# Fitting a minibinder to a hydrogenase maturation protease

The binder covers a largely helical surface of the hydrogenase maturation protease from Pyrodictium sp., where hydrophobic side chains lie among charged residues and neighbouring loops. It is a 73-residue minibinder that meets this surface with two helices. All structures and binding changes here are computed predictions, not laboratory measurements.

Target sequence: MVHDCDSGKTLILGVGNKLRGDDGFGSCFAEALKRCGIRCCNVIVLETMHIYAIDYIKNYNTVIILDVILEDAPPGTILVKEIDPNAVGEMDLVDELKTISAHYFGPHHLIILAHKLGYFNGKAYLLGIVPANLYPHQQIISTALRNAIPKYYDVFRELASKFGCKVPPLTCIIRVFEQVCVI

Starting binder: MKKIKLTEEEEEIIEEMKEAMAEEFLALLQEFKKMREDGDSNPEEKQELRKKILKVLDIHDKLRDILEFSRRR

The predicted pose of the binder on its target:
Amino acid sequence: MVHDCDSGKTLILGVGNKLRGDDGFGSCFAEALKRCGIRCCNVIVLETMHIYAIDYIKNYNTVIILDVILEDAPPGTILVKEIDPNAVGEMDLVDELKTISAHYFGPHHLIILAHKLGYFNGKAYLLGIVPANLYPHQQIISTALRNAIPKYYDVFRELASKFGCKVPPLTCIIRVFEQVCVI
Amino acid sequence: MKKIKLTEEEEEIIEEMKEAMAEEFLALLQEFKKMREDGDSNPEEKQELRKKILKVLDIHDKLRDILEFSRRR
Repeated sequence: MVHDCDSGKTLILGVGNKLRGDDGFGSCFAEALKRCGIRCCNVIVLETMHIYAIDYIKNYNTVIILDVILEDAPPGTILVKEIDPNAVGEMDLVDELKTISAHYFGPHHLIILAHKLGYFNGKAYLLGIVPANLYPHQQIISTALRNAIPKYYDVFRELASKFGCKVPPLTCIIRVFEQVCVI
Repeated sequence: MKKIKLTEEEEEIIEEMKEAMAEEFLALLQEFKKMREDGDSNPEEKQELRKKILKVLDIHDKLRDILEFSRRR
């Protein structure tokens, strides 16, 4: 059987806790990609970003991380950031990890640490969306982020297709997103 | 689950342990960097050091979580 993917090793990593409002957006979108049958890319869904996520990324040449991003911008704003694995040295990485003890381990920490340990030397992107609401014990994706799904999809499709992903239609993504997450 | 409440003295000791783990994490990262740059390290030694680095960071993070849980939230 002839394989019609030129298999790049690209991982889509969806991150977020569906029980904390908009924090679930990345995981919801990634689950929709998975169920709608994205091809030529692998999808992994995580409730939270953590240090052992290194085990998921080490086999890939490219990682696209789907997550909320805390920026001073209107809810639903979409940002694409290429993560620079050389942005900080070892002392600065440790200082960041010490100073975020009241915060969570984030995508850039994962990529920088993995690179310093030689687990990952590929390209990494954060496709971020600004949340409206991160309230605990709420399972509802805000109207602002629901309305952003088509634009988030367009940005994702453009980015992921550069790395060989065969992205399913928007209509499937919206339908499945509504099935797996509360809107 | 019942909340864990630490005395001030217990918090101080755990804070010192957390800081020691952060110092160890940094030292191990710097050791690993030298090992990679020198080019003569064997792969098994590198892998053992990687595992240790991740475990030390994991311990650091657990100590941080204990302190945050105790400090009233």

The binder's first helix lies along target E90, V94 and K98, and its second runs from target Y119 past I51 and Y52 to S101. Both reach target L117. Each step makes replacements in the parent sequence, meaning the best design so far, and is compared with it.

## Step 1: A22I, Q47E, D61L

Problem: Suppose A22I, Q47E and D61L enter the binder. What happens to its binding?

Solution: It is predicted to improve, and this variant becomes the parent sequence. I22 rests against target K98 as alanine does, but offers more hydrophobic surface. E47 keeps the hydrogen bond to target Y119, and L61, like the aspartate, only grazes target I51. Binder L54 also gains contact with target L113. Better hydrophobic coverage may explain the gain, but no replacement can be credited alone.

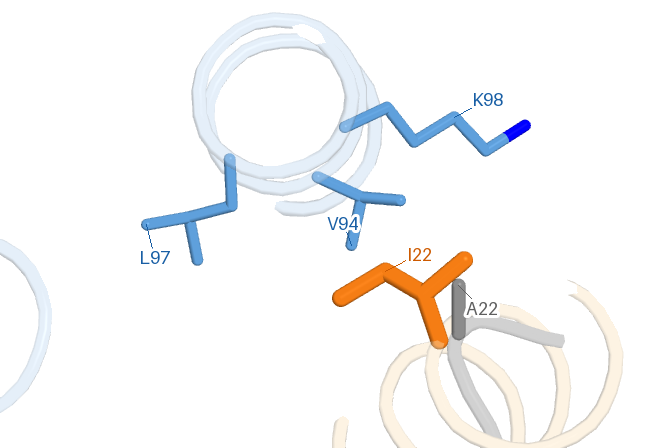
A22I is shown with the old side chain in gray, the new one in orange, and target V94, L97 and K98 in blue. In every panel, a dashed line is a polar contact in that particular model; a bond that most other predictions lack is treated as absent in the text.

## Step 2: L54I, D58G

Problem: Should the L54I, D58G variant bind worse than the parent sequence?

Solution: No, predicted binding is about the same, and the parent stays. In the second helix, I54 keeps target Y52 and L117 while trading target L113 for the target's I54 and Y119. G58 gives up most of the aspartate's contact with target I51 and Y52. A gain and a loss may be cancelling.

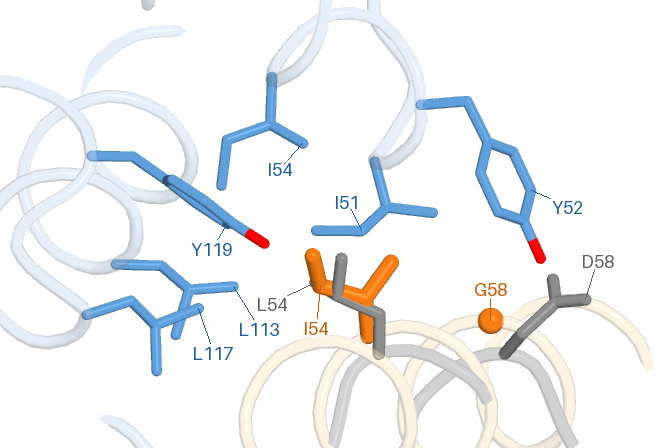
L54I and D58G are shown with target I51, Y52, I54, L113, L117 and Y119.

## Step 3: E19P, I53E

Problem: Is binding worse or better with E19P and I53E?

Solution: Far worse in the prediction, so neither is kept. In the parent, E19 skims target K98 and I53 lies against target L117. The variant cannot be placed reliably, so its contacts are unknown. Proline may disrupt the first helix, and glutamate may be costly beside a leucine.

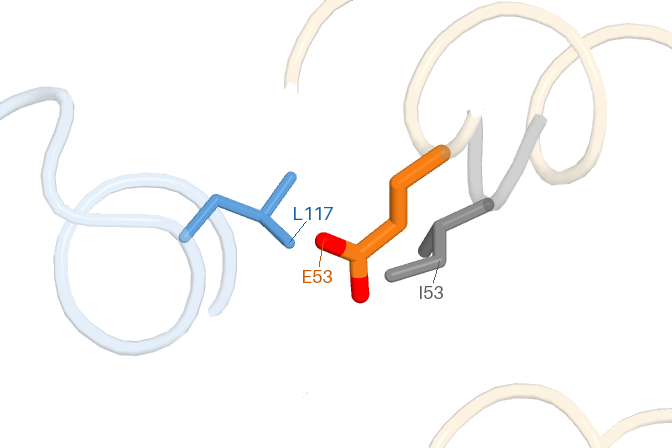
I53E is shown near target L117, with the variant laid onto the parent's pose.

## Step 4: E19D, I22E, L26S

Problem: If the first helix takes E19D, I22E and L26S, how does binding respond?

Solution: It is expected to weaken, and the parent stands. S26 retains target V94 but loses the leucine's contacts with target E90 and M91. E22 still meets target K98, while D19 loses a faint touch there. Binder R36 also loses its hydrogen bond to the backbone of target H115. Making two hydrophobic positions polar plausibly loosens this helix's fit.

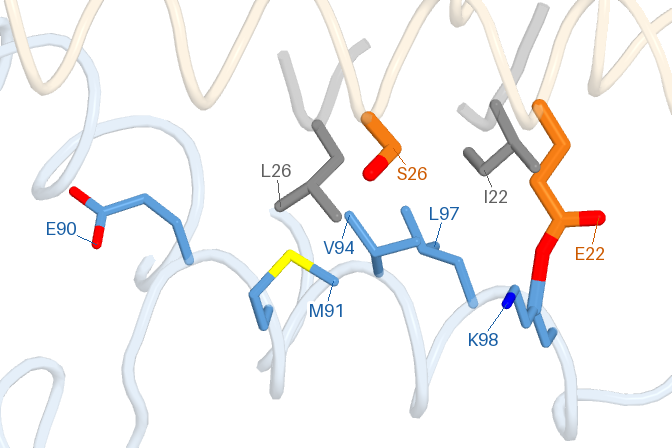
L26S and I22E are shown with target E90, M91, V94, L97 and K98.

## Step 5: E12R, H60Y

Problem: Should we expect E12R with H60Y to bind worse than the parent sequence?

Solution: No, it is predicted to bind better, and both replacements carry forward. In the second helix, H60 hardly reaches target L97, whereas the longer tyrosine hydrogen-bonds to its backbone, although binder L57 loses contact with that residue. Position 12 has no lasting target contact either way. The new bond is the likelier cause, but H60Y is not tested alone.

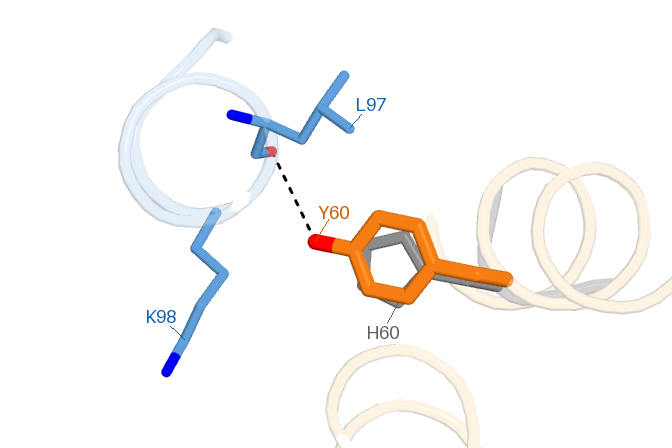
H60Y is shown with target L97 and K98.

## Step 6: L29Y, D65S

Problem: Do L29Y and D65S make binding worse or better?

Solution: Worse, as modelled, so the parent remains. L29 leans on target E90, and tyrosine adds a hydrogen bond there while reaching target K116 and L117. Nearby, however, binder F25 loses target L113, and binder L26 loses target E90 and M91. S65 drops a marginal contact with target A102. The bulky ring may win its contacts at its neighbours' expense.

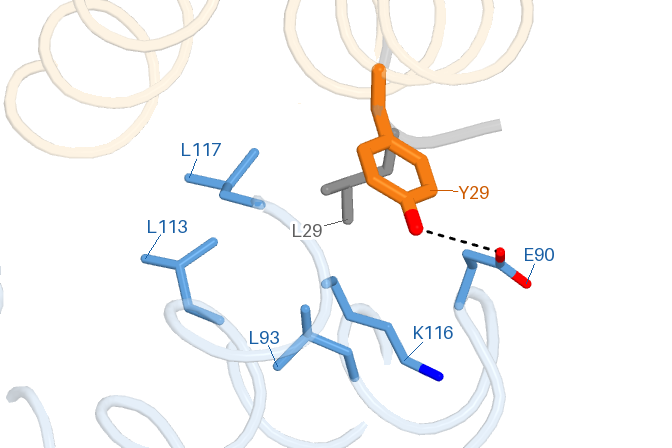
L29Y is shown with target E90, L93, L113, K116 and L117.

## Step 7: E19L, R36P, L54Q

Problem: Suppose we introduce E19L, R36P and L54Q. What becomes of binding?

Solution: Predicted binding weakens greatly, and the variant is dropped. P36 cannot make the arginine's hydrogen bonds to the backbone of target H115 and K116, and may distort the first helix. Q54 reaches target I51 and hydrogen-bonds to Y119, but leaves target L113 and L117. L19 has no stable partner. Lost backbone bonds and lost hydrophobic contact could both contribute.

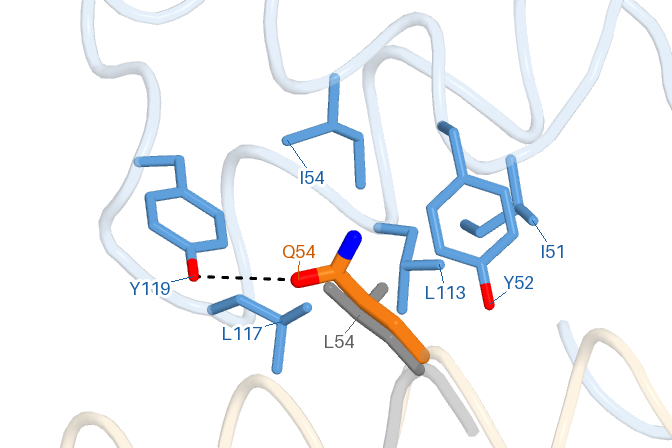
L54Q is shown with target I51, Y52, I54, L113, L117 and Y119.

## Step 8: L26F, L54V, D58S

Problem: Should a binder with L26F, L54V and D58S bind worse than the parent sequence?

Solution: Yes, it is predicted to bind worse, and it is not kept. F26 covers target E90, M91 and V94 just as leucine does. The shorter V54 meets target Y52 instead of L113 and L117, and S58 keeps target Y52 but loses I51. The smaller side chains may leave this patch underfilled, though a cost from phenylalanine is also possible.

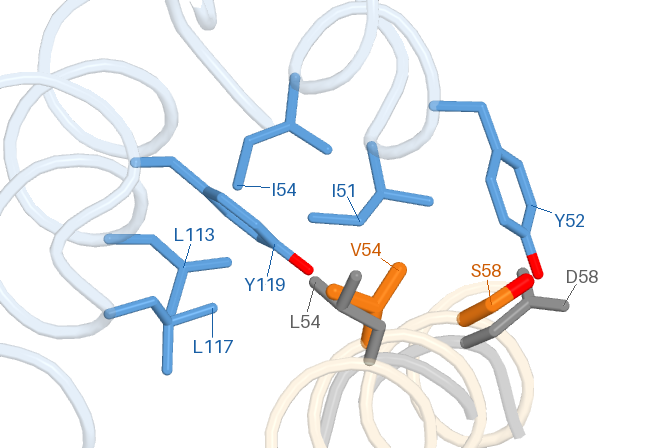
L54V and D58S are shown with target I51, Y52, I54, L113, L117 and Y119.

## Step 9: E19Y, D65N, R72K

Problem: Is binding worse or better with E19Y, D65N and R72K?

Solution: Neither; the prediction hardly moves, and the parent stays. Positions 19 and 65 lose glancing contacts with target K98 and A102, respectively. In the binder's tail, K72 lacks the arginine's hydrogen bond to target H103. These peripheral contacts appear to matter little.

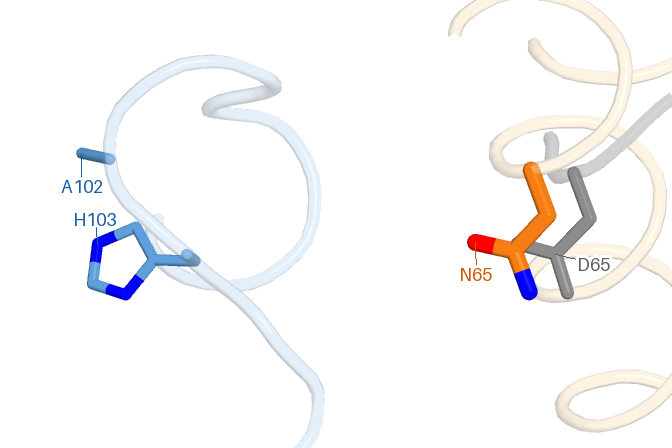
D65N is shown with target A102 and H103.

## Step 10: L26A, L29E, F32Y

Problem: What happens to binding if the first helix receives L26A, L29E and F32Y?

Solution: It is predicted to fall sharply, so the parent is retained. A26 holds target V94 but loses E90 and M91. E29 no longer lies against target E90, whose like charge may repel it. Y32 keeps the contact with target L117 and adds a hydrogen bond to its backbone, while binder R50 loses its own bond there. Binder I22 also loses target V94. Thinner hydrophobic coverage is a likely cause.

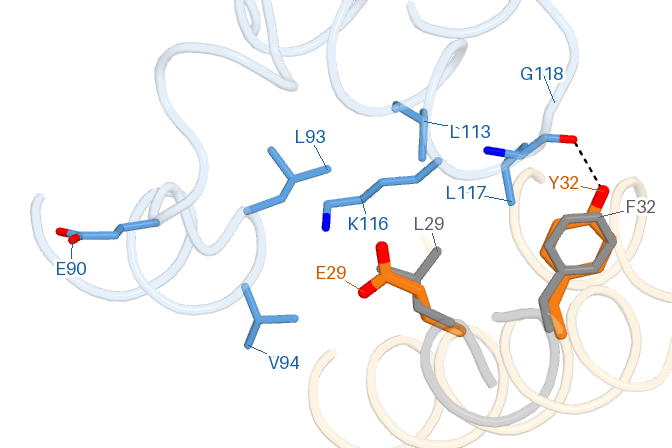
L29E and F32Y are shown with target residues including E90, V94, K116 and L117.

## Step 11: E47D, R50I, R64D

Problem: Should E47D, R50I and R64D leave binding weaker than in the parent sequence?

Solution: No, modelled binding is about equal, and the parent stands. D47 loses the hydrogen bond to target Y119. I50 still touches target L117 and Y119, without the arginine's backbone bond. R64 bonds to the backbone of target L97, A102 and Y104, while D64 keeps the A102 bond and meets target S101. The lost bonds seem dispensable or offset by new contacts, such as binder L61 with target A102.

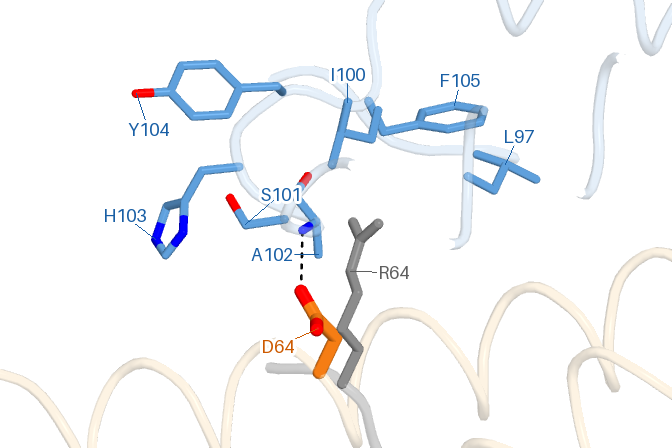
R64D is shown with target L97 and the stretch from I100 to F105.

## Step 12: L54I, R64Q

Problem: Does the pair L54I and R64Q make binding worse or better?

Solution: Better, by prediction, and this becomes the parent sequence. Binder I54 gives up target L113 but keeps L117 and adds the target's I51, Y52 and I54. Q64 stays against target A102 and exchanges the arginine's backbone bonds for one to target I100. Binder D58 and E68 gain hydrogen bonds to target Y52 and S101, respectively, and binder L57 regains target L97. Isoleucine's branched shape may suit this hydrophobic patch, but it brings no net gain alongside D58G in step 2, so R64Q may matter as much.

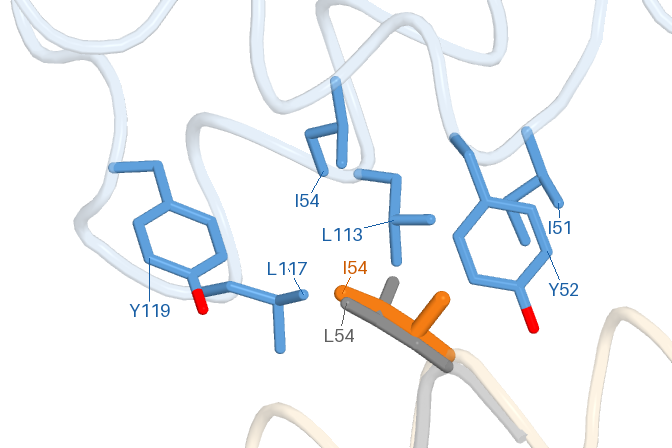
L54I is shown with target I51, Y52, I54, L113, L117 and Y119.

## Step 13: M21A, F32V, D58G

Problem: Suppose the binder takes M21A, F32V and D58G. How does its binding change?

Solution: It is expected to weaken, so the parent remains. V32 loses the ring's contact with target L117 and only brushes target K116. G58 loses target Y52, hydrogen bond included, and scarcely reaches target I51. Binder F25 loses target L93, and binder I54 loses target I51. Position 21 has no regular partner before or after. Shrinking either 32 or 58 could account for the decline.

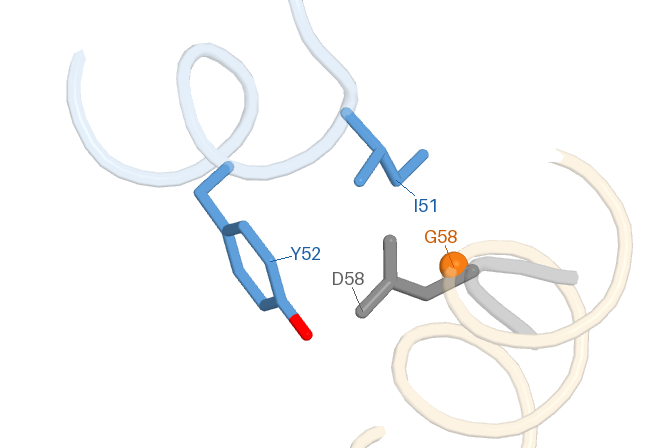
D58G is shown with target I51 and Y52.

## Step 14: M1L, V56T

Problem: Should the M1L, V56T variant bind worse than the parent sequence?

Solution: No, computed binding is much the same, and the parent stays. Neither the N-terminal residue nor position 56 in the second helix engages the target consistently, before or after, which probably explains the result.

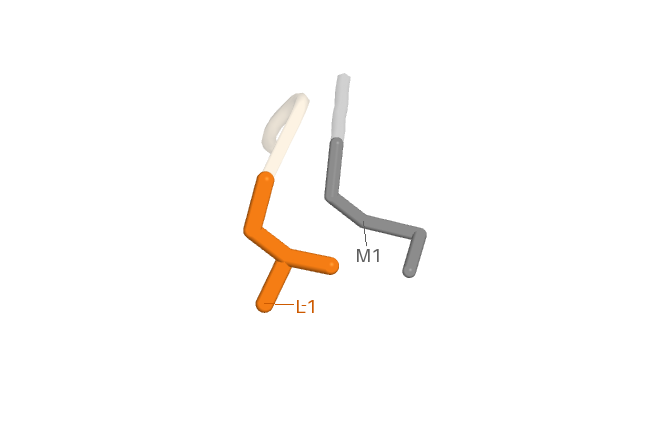
M1L is shown, with no target residue near enough to draw.

## Step 15: M1L, E16Q, K55G

Problem: Is binding worse or better with M1L, E16Q and K55G?

Solution: Neither; predicted binding is essentially unchanged, and none is adopted. Positions 1 and 16 form no lasting target contacts, and position 55 only grazes target Y52 as either lysine or glycine. Glycine can destabilize a helix, but no net cost shows here.

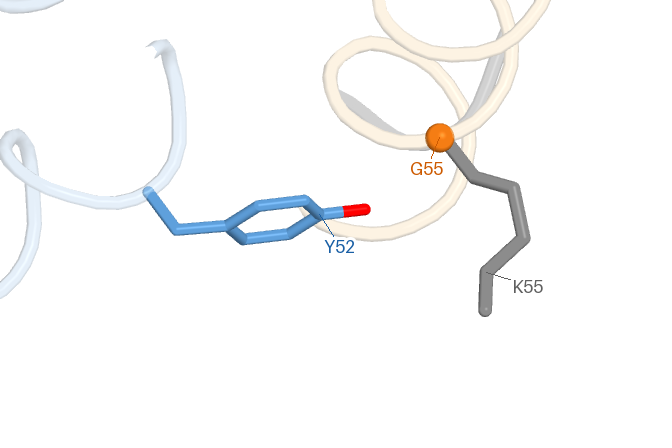
K55G is shown with target Y52.

## Step 16: M1L, F69R

Problem: If M1L and F69R are introduced, what happens to binding?

Solution: Little change is predicted, and the parent is kept. Swapping an aromatic ring for a charge late in the second helix is a large chemical change, but neither position holds a contact with the target in either design.

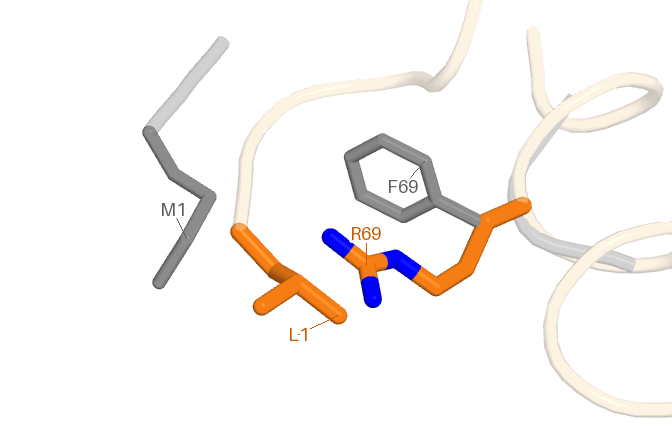
M1L and F69R are shown with the old binder laid onto the new pose and no target residue near enough to draw.

## The resulting design

The best design overall comes from step 12 and carries E12R, A22I, Q47E, L54I, H60Y, D61L and R64Q. It is predicted to bind far better than the start, and its interface is modelled with confidence.

Final binder: MKKIKLTEEEERIIEEMKEAMIEEFLALLQEFKKMREDGDSNPEEKEELRKKIIKVLDIYLKLQDILEFSRRR

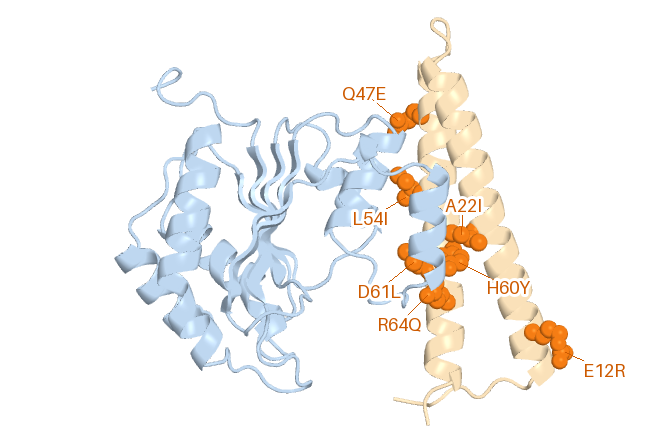
The whole complex is shown with the target in pale blue, the binder in pale orange, and side chains that differ from the start as orange spheres.

## What this target wants

On the binder's first helix, the predictions favor a hydrophobic face: I22 against target V94 and K98, F25 among target L93, V94, L97 and L113, leucines at 26 and 29 by target E90, and F32 on target L117. Beside these, binder K33 forms a salt bridge with target E90, and binder R36 bonds to the backbone of target H115 and K116.

On the second helix, they favor hydrophobic I53, I54 and L57 across target L117, I51, Y52 and L97, with binder D58 bonding to target Y52 and binder L61 against target F105. Hydrogen-bonding side chains complete the fit, with binder Y60, Q64 and E68 reaching the backbone of target L97, I100 and A102, respectively. Binder positions 47 and 50 tolerate the replacements tried, as do 1, 16, 55, 56, 69 and 72.

The predictions disfavor variants with proline in the first helix, glutamate at 22, 29 or 53, small side chains at 26 or 32, tyrosine at 29, or valine or glutamine at 54, and no variant that trims D58 comes out ahead. Because these replacements come in groups, each warning is an inference about the group's likely cause.